# Mutating a minibinder against a HicB family antitoxin

The target is a toxin-antitoxin system HicB family antitoxin from Eggerthella.

Target sequence: MSEAGRSNMLSYRGYSTFVRYDTASGRLYGKLEGVRAYVDYELDDRYGSVEEAFREAVDDYLAYCEDAGIVPEKPYSGKFNVRVTPTLHAAAAAKADREGTTLNNVVKEALAAYV

Starting binder sequence: DARREFEDVVRNSDDPEELIRAFEALLRELRPSRPDISNFILDFLGYRFERFLRRLRKFESNPEELSEFREKIAERFLLILRRIAQ

The two are predicted to dock like this:
Amino acid sequence: MSEAGRSNMLSYRGYSTFVRYDTASGRLYGKLEGVRAYVDYELDDRYGSVEEAFREAVDDYLAYCEDAGIVPEKPYSGKFNVRVTPTLHAAAAAKADREGTTLNNVVKEALAAYV
Amino acid sequence: DARREFEDVVRNSDDPEELIRAFEALLRELRPSRPDISNFILDFLGYRFERFLRRLRKFESNPEELSEFREKIAERFLLILRRIAQ
Repeated sequence: MSEAGRSNMLSYRGYSTFVRYDTASGRLYGKLEGVRAYVDYELDDRYGSVEEAFREAVDDYLAYCEDAGIVPEKPYSGKFNVRVTPTLHAAAAAKADREGTTLNNVVKEALAAYV
Repeated sequence: DARREFEDVVRNSDDPEELIRAFEALLRELRPSRPDISNFILDFLGYRFERFLRRLRKFESNPEELSEFREKIAERFLLILRRIAQ
């Protein structure tokens, strides 16, 4: 699980974002993470904070879905099932044991390295 | 083209309904040329544009400031379209 107090992460109504900074324009911006819909936000003179811009974007998305009769996407949970060979499974488990970590962590790090 | 017409309306009109219609025309032109962009994305973008403009109308008594904010909103939405189309 991500660390509490990450300065660039915001959450609202079940949606999350990583706030980004565009050095060329000097703007704080981002989008909803873990959904296929493109829902962005940007801090500009209309807002007192980037959090306010983010909250409005989430509110707009949910309001639109309600008005259009569309079920809002739920963000990817990070949980999914995979099937691997018994040999690969054993190798991953052995690596976890050697390193004092979990099988989940070995798989997470392998995916992070590959994607 | 519809992009130029939208930009012209942005420069020459203080009427948010003209802006909304011009942006909708831009989205309508884009749909057949970019079938890879989902209708949800384009429909939601039109929805947000309208809401951004209507929010300004309620709180501004200074026409110059209101016009400036409308231009900023229009430029932002053109930028979003460029990002989506990449």

Every structure and binding effect described here is computed, and none has been measured.

## 1. Leu79Arg

Leu79, on helix 4 of the starting binder, has no lasting contact with the target. With arginine in its place, computed binding goes up, and this design becomes the baseline.

Arg79 forms a salt bridge with the target's Glu42, as does the binder's Arg83. These charge pairs probably outweigh the proximity of Arg79 to the target's positive Arg27.

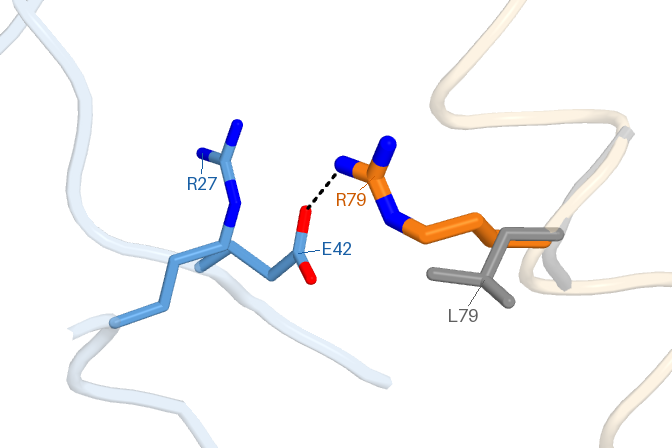
Leu79Arg with target Arg27 and Glu42, showing the old side chain in gray, the new one in orange and the target's residues in blue. Each close-up shows one of several predicted models, with close polar atoms joined by dashes; the text goes by what most predictions agree on, which may be fewer bonds.

## 2. Tyr47Phe

The binder's Tyr47, on helix 3, lies against Ala63, Tyr64 and Asp67 of a target helix and hydrogen bonds to Asp67. Removing its hydroxyl leaves computed binding about the same, so the baseline stands.

Phe47 loses Asp67 but still covers Ala63 and Tyr64. The hydrogen bond seems to add little, perhaps because water can satisfy the same groups.

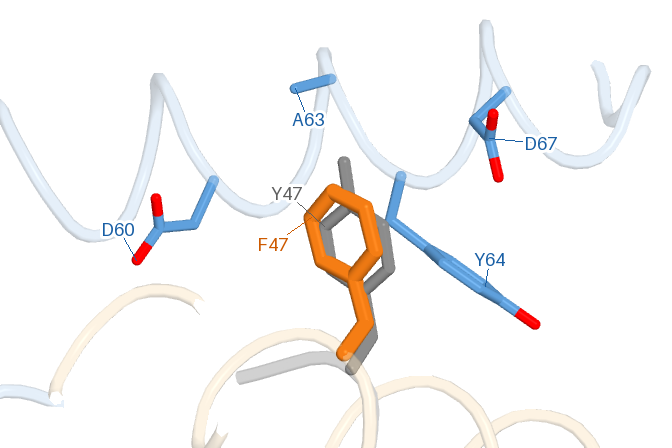
Tyr47Phe beside target Asp60, Ala63, Tyr64 and Asp67.

## 3. Phe40Ala

Phe40, on binder helix 3, nestles among the target's Ala37, Tyr61, Tyr64, Cys65 and Ile70. When it is cut back to alanine, computed binding goes down sharply, and the mutation is discarded.

Ala40 only grazes Ala37, and the binder's Phe44 and Tyr47 lose some of their packing too. A methyl group is probably too small to cover this largely hydrophobic patch.

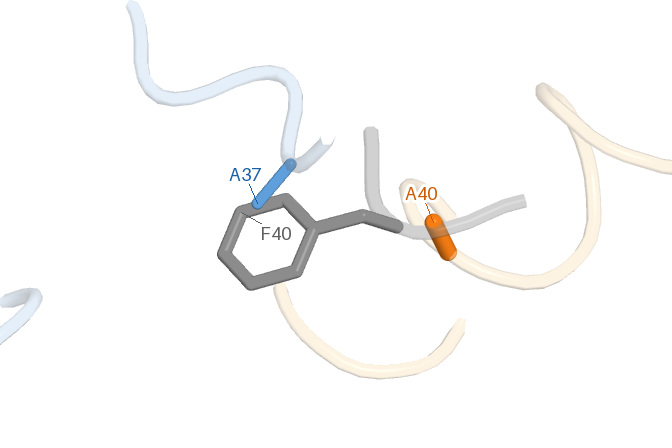
Phe40Ala near target Ala37, with the old binder superimposed on the new pose.

## 4. Phe44Tyr

One helical turn along, the binder's Phe44 rests on target Val39, Asp60, Tyr61 and Tyr64. Adding a hydroxyl sends computed binding far down, and phenylalanine stays.

Tyr44 hydrogen bonds to Asp60 and keeps Val39 and Tyr64, but no longer packs against Tyr61. The binder's Tyr47 and Arg48 also lose packing. Accommodating the hydroxyl seems to disturb a close fit, at a cost the new bond cannot repay.

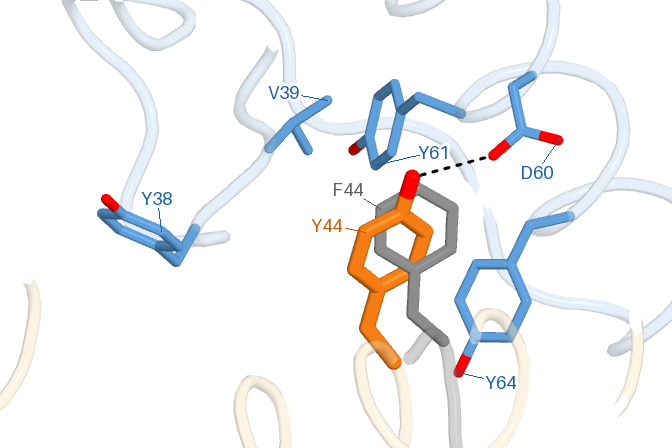
Phe44Tyr among target Tyr38, Val39, Asp60, Tyr61 and Tyr64.

## 5. Ile41Thr

Ile41, on binder helix 3, touches Tyr38 in a target loop. Computed binding goes up with threonine, which joins Arg79 in the new baseline.

Thr41 still leans on Tyr38 and now hydrogen bonds to its backbone. Threonine branches at the same carbon as isoleucine, which likely lets it preserve the contact while offering a hydroxyl to the loop.

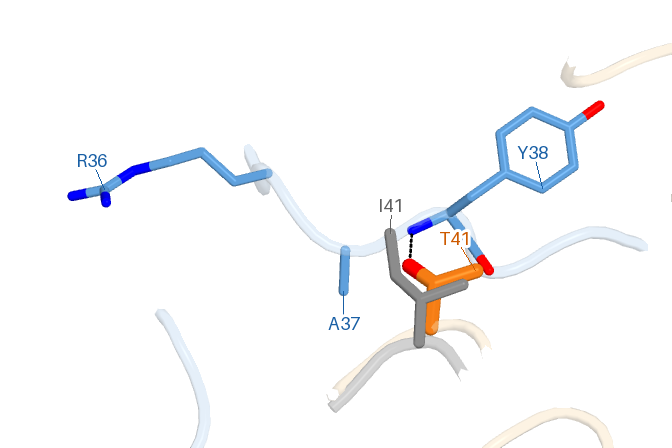
Ile41Thr next to target Arg36, Ala37 and Tyr38.

## 6. Lys72Leu

On helix 4, the binder's Lys72 makes a salt bridge with Asp45 in a target loop. Changing it to leucine has no appreciable effect on computed binding, and lysine is retained.

Leu72 finds no stable partner on the target. The lost bridge evidently contributes little, as is common for charge pairs that remain exposed to water.

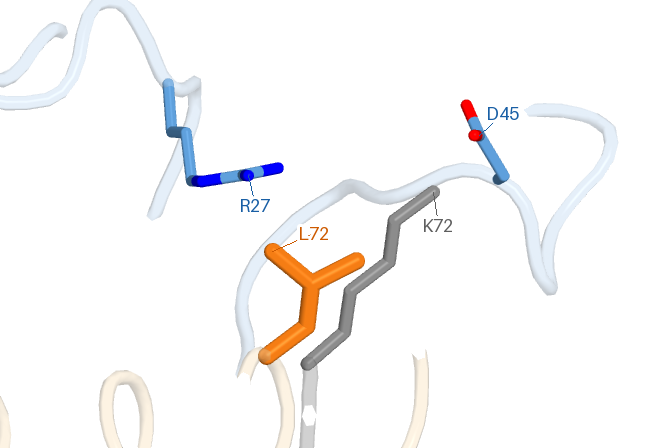
Lys72Leu with target Arg27 and Asp45.

## 7. Tyr47Phe

This mutation returns on the baseline containing Thr41, where the binder's Tyr47 still packs against target Ala63, Tyr64 and Asp67 and hydrogen bonds to Asp67. Computed binding holds level, and the baseline is unchanged.

Once more, Phe47 keeps Ala63 and Tyr64 and releases Asp67, suggesting that the ring does most of the work.

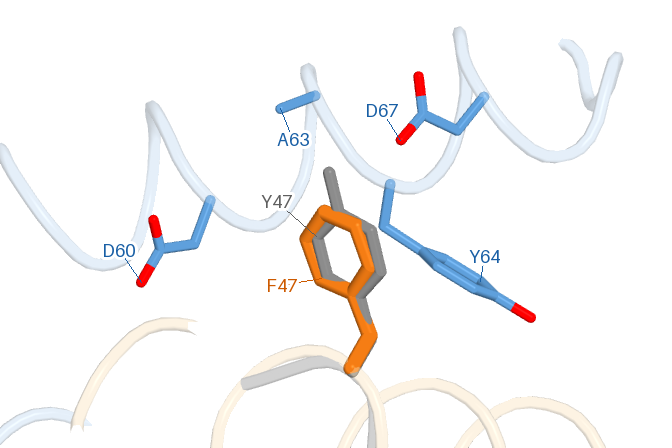
Tyr47Phe with target Asp60, Ala63, Tyr64 and Asp67.

## 8. Tyr47Ile

Isoleucine now replaces the same binder tyrosine, removing the ring that spans target Ala63, Tyr64 and Asp67. Computed binding goes down steeply, so Tyr47 remains.

Ile47 reaches only Tyr64, while the binder's Arg48 and Arg55 lose packing against target Asp60 and Glu56, respectively. Since phenylalanine is tolerated, hydrophobicity alone appears insufficient: the position probably needs the reach and flat face of an aromatic ring.

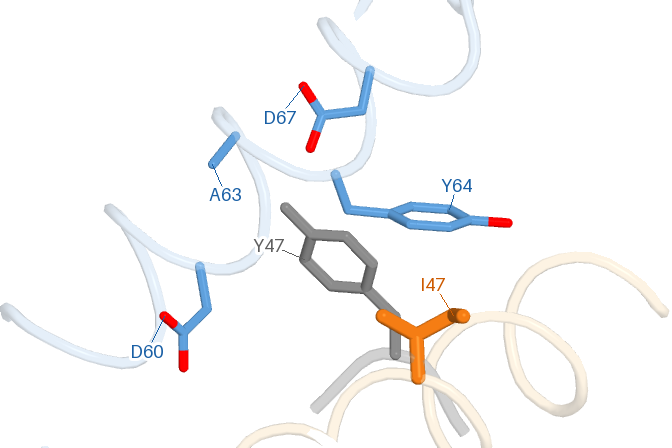
Tyr47Ile alongside target Asp60, Ala63, Tyr64 and Asp67.

## 9. Phe52Asn

Phe52, farther along binder helix 3, lies against Arg46 in a target loop. With asparagine here, computed binding goes down, and the design is set aside.

Asn52 hydrogen bonds to Arg46 instead of packing against it. An aromatic face can pair favorably with arginine's long, positively charged side chain, and a small amide is probably a poor substitute.

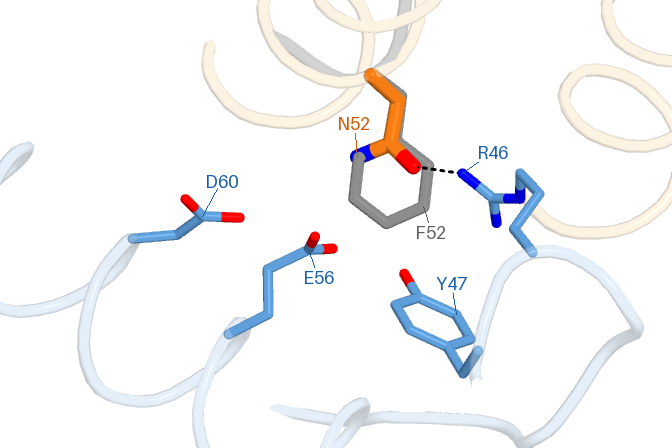
Phe52Asn near target Arg46, Tyr47, Glu56 and Asp60.

## 10. Phe52Tyr

The binder ring that contacts target Arg46 next receives a hydroxyl. Computed binding goes down, and Phe52 is kept.

Tyr52 still packs against Arg46, so the contacts do not explain the loss. Both replacements introduce a polar group, which may be unwelcome here, but an aromatic ring alone does not account for the preference.

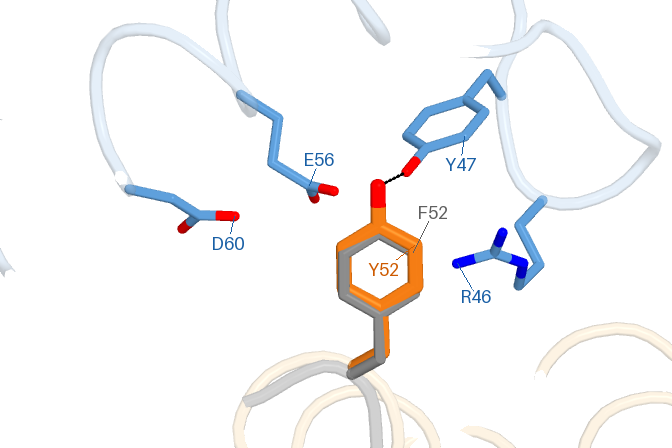
Phe52Tyr with target Arg46, Tyr47, Glu56 and Asp60.

## 11. Arg55Glu

Arg55, on binder helix 3, packs against target Glu56 and forms salt bridges with both Glu56 and Asp60. Reversing its charge makes computed binding go down, and the baseline keeps arginine.

Glu55 pairs with the target's Arg46 instead. Elsewhere, the binder's Tyr47 loses its hydrogen bond and Lys72 its salt bridge. The new pairing probably cannot offset giving up the old bridges and placing a negative charge near an acidic surface.

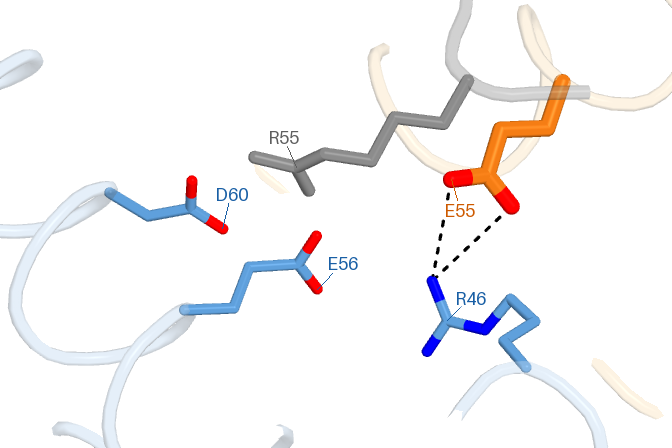
Arg55Glu among target Arg46, Glu56 and Asp60.

## 12. Asp43Glu

Asp43, on binder helix 3, only brushes the target's Tyr64. Lengthening it to glutamate moves computed binding neither up nor down to any real degree, and the mutation is not adopted.

Glu43 reaches far enough to hydrogen bond with Tyr64. Any gain may be spent on restraining a more flexible side chain and displacing its water.

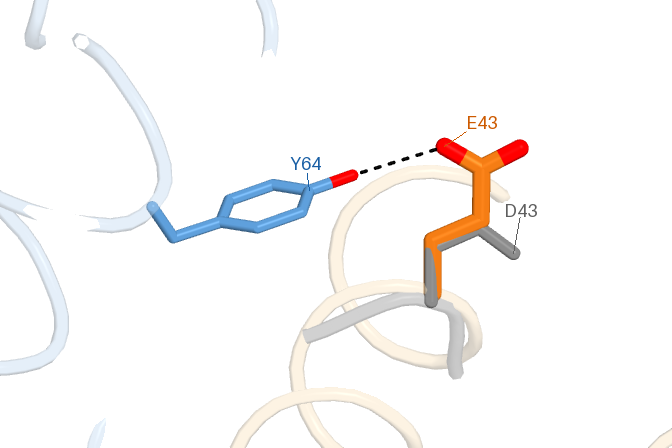
Asp43Glu beside target Tyr64.

## 13. Thr41Lys

The binder's Thr41 touches target Tyr38 and hydrogen bonds to its backbone. Computed binding goes down when lysine takes over, so threonine stays.

Lys41 makes only glancing contact with target Arg36 and Tyr38, and the binder's Arg83 loses its salt bridges to target Asp22 and Glu42. Like the original isoleucine, lysine does not make the backbone bond, supporting the idea that this bond is threonine's advantage. Its positive charge may also sit poorly near Arg36.

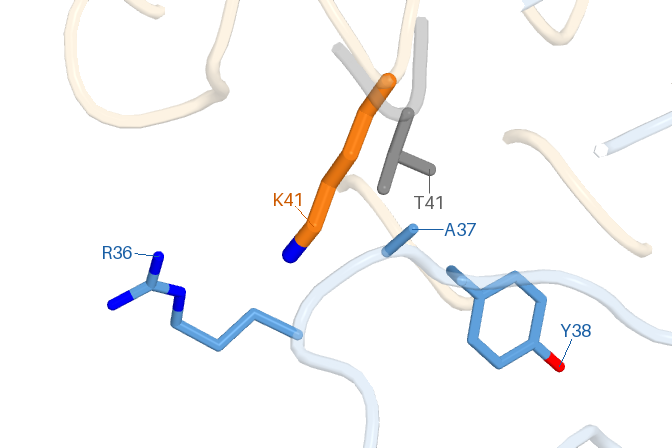
Thr41Lys next to target Arg36, Ala37 and Tyr38.

## 14. Phe40Ile

Isoleucine is tried in place of the binder's Phe40, whose ring contacts target Ala37, Tyr61, Tyr64, Cys65 and Ile70. Computed binding is essentially unchanged, and the baseline retains phenylalanine.

Ile40 packs only against Ala37, so the contacts do not readily explain this tolerance. Set beside the large predicted loss with alanine, it suggests that the position needs some hydrophobic bulk but not necessarily a ring.

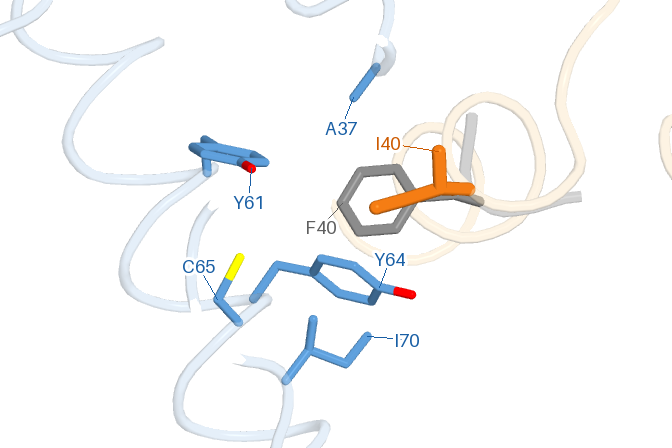
Phe40Ile among target Ala37, Tyr61, Tyr64, Cys65 and Ile70.

## 15. Ile80Thr

Ile80, on binder helix 4, sits against the target's Tyr38 and Asp40. Threonine makes computed binding go up and is carried into the baseline alongside Thr41 and Arg79.

Thr80 preserves both contacts and hydrogen bonds to Asp40, while the binder's Arg76 gains a hydrogen bond to that residue's backbone. A hydroxyl is likely a better neighbor than pure hydrocarbon for an aspartate at the interface.

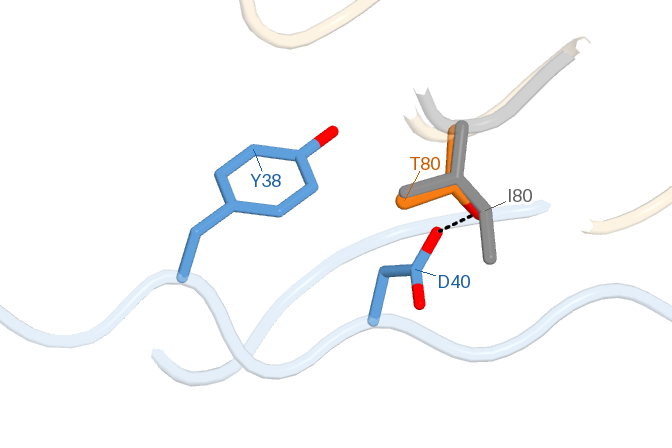
Ile80Thr with target Tyr38 and Asp40.

## 16. Phe69Tyr

In the current baseline, Phe69 of binder helix 4 rests on the target's Arg46. Computed binding stays much the same with tyrosine, and the mutation is left out.

Tyr69 keeps Arg46 and also touches target Asp45, without forming a hydrogen bond. The added contact is probably too marginal to matter.

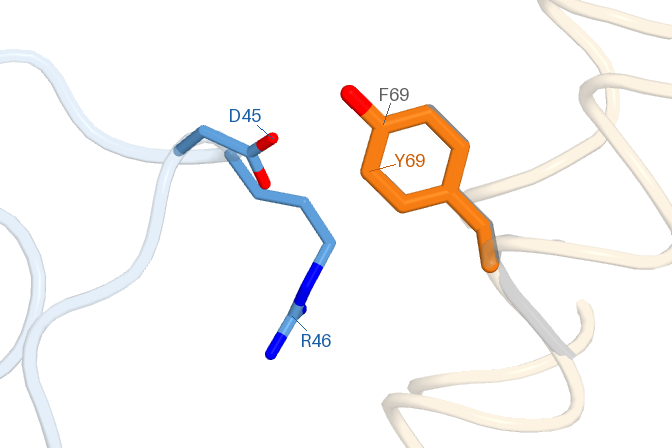
Phe69Tyr beside target Asp45 and Arg46.

## 17. Tyr47Phe

With Thr80 now present, phenylalanine again replaces the binder's Tyr47, which lies on target Ala63, Tyr64 and Asp67 and hydrogen bonds to Asp67. There is no clear change in computed binding, and tyrosine remains.

Phe47 contacts Ala63 and Tyr64 as before. The agreement across different baselines strengthens the inference that the hydroxyl is dispensable.

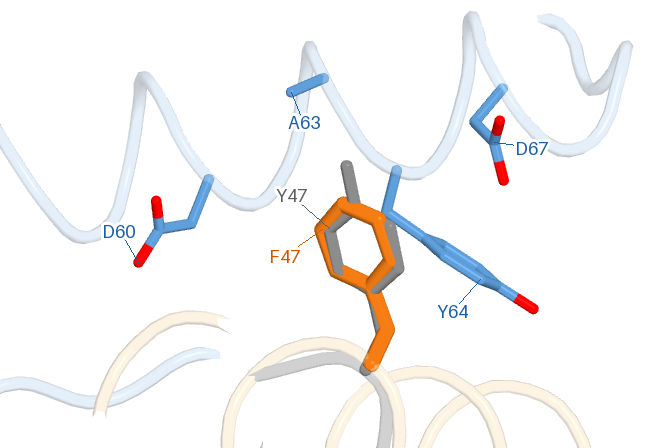
Tyr47Phe near target Asp60, Ala63, Tyr64 and Asp67.

## 18. Phe44Arg

Arginine replaces the binder's Phe44, which packs against target Val39, Asp60, Tyr61 and Tyr64. Computed binding goes down by a wide margin, and the baseline stands.

The binder shifts to a different pose. Arg44 lies against target Tyr38, hydrogen bonds to the backbone of Val35 and approaches the like-charged Lys31. The binder's Phe40 loses its hold on target Ala37, Tyr61 and Tyr64. Together with the tyrosine result, this suggests that the original site needs a wholly nonpolar side chain, despite the nearby Asp60.

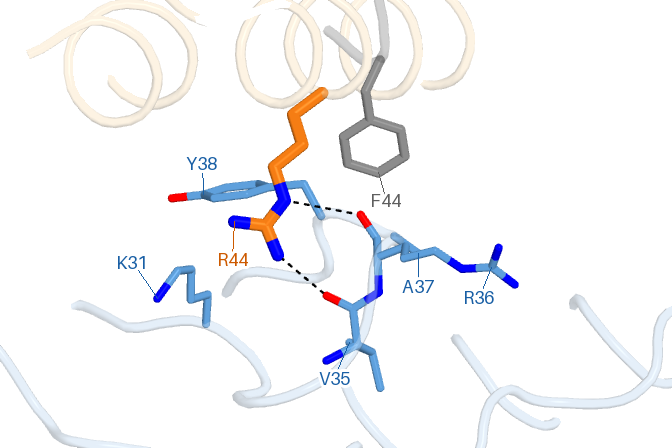
Phe44Arg with target Lys31, Val35, Arg36, Ala37 and Tyr38, the old binder being superimposed on the new pose.

## What the predictions favor

The best design is Ile41Thr/Leu79Arg/Ile80Thr, reached in design 15. Its computed binding is far above that of the starting binder, and its interface is predicted with confidence.

Final binder sequence: DARREFEDVVRNSDDPEELIRAFEALLRELRPSRPDISNFTLDFLGYRFERFLRRLRKFESNPEELSEFREKIAERFLRTLRRIAQ

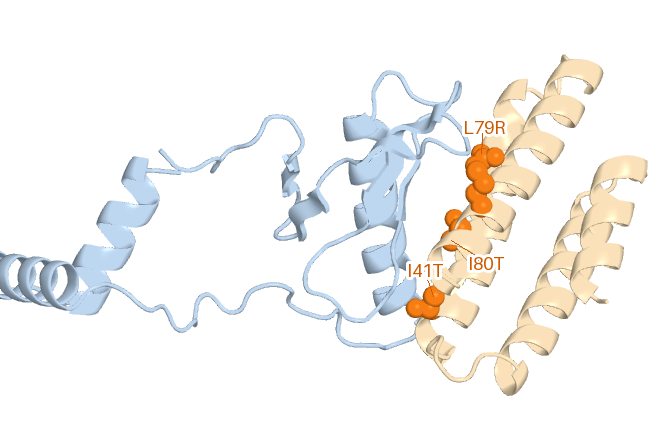
The final complex, with the target in pale blue, the binder in pale orange and the side chains that differ from the start as orange spheres.

The predictions favor a hydrophobic stripe on binder helix 3, laid over the target surface around Tyr61 and Tyr64. Position 44 prefers phenylalanine, position 47 an aromatic ring with or without a hydroxyl, and position 40 a bulky nonpolar residue such as phenylalanine or isoleucine. Farther along, Phe52 is preferred against the target's Arg46.

Around this stripe, the models favor positive side chains facing the target's acidic residues. The binder's Arg55 pairs with Glu56 and Asp60, and its Arg79 with Glu42. Binder Arg48, Arg51, Arg76 and Arg83 also form salt bridges, though their individual value is untested. Threonine suits binder positions 41 and 80, where a short side chain can hydrogen bond to the target's Tyr38 backbone and Asp40, respectively.

The changes to avoid in the binder, by these predictions, are alanine at 40, lysine at 41, polar or charged groups at 44 and 52, loss of the ring at 47 and charge reversal at 55. Positions 43, 69 and 72 tolerate the mutations tried. New hydrogen bonds accompany better computed binding where the existing fit is preserved, and they do not rescue designs that give up important packing.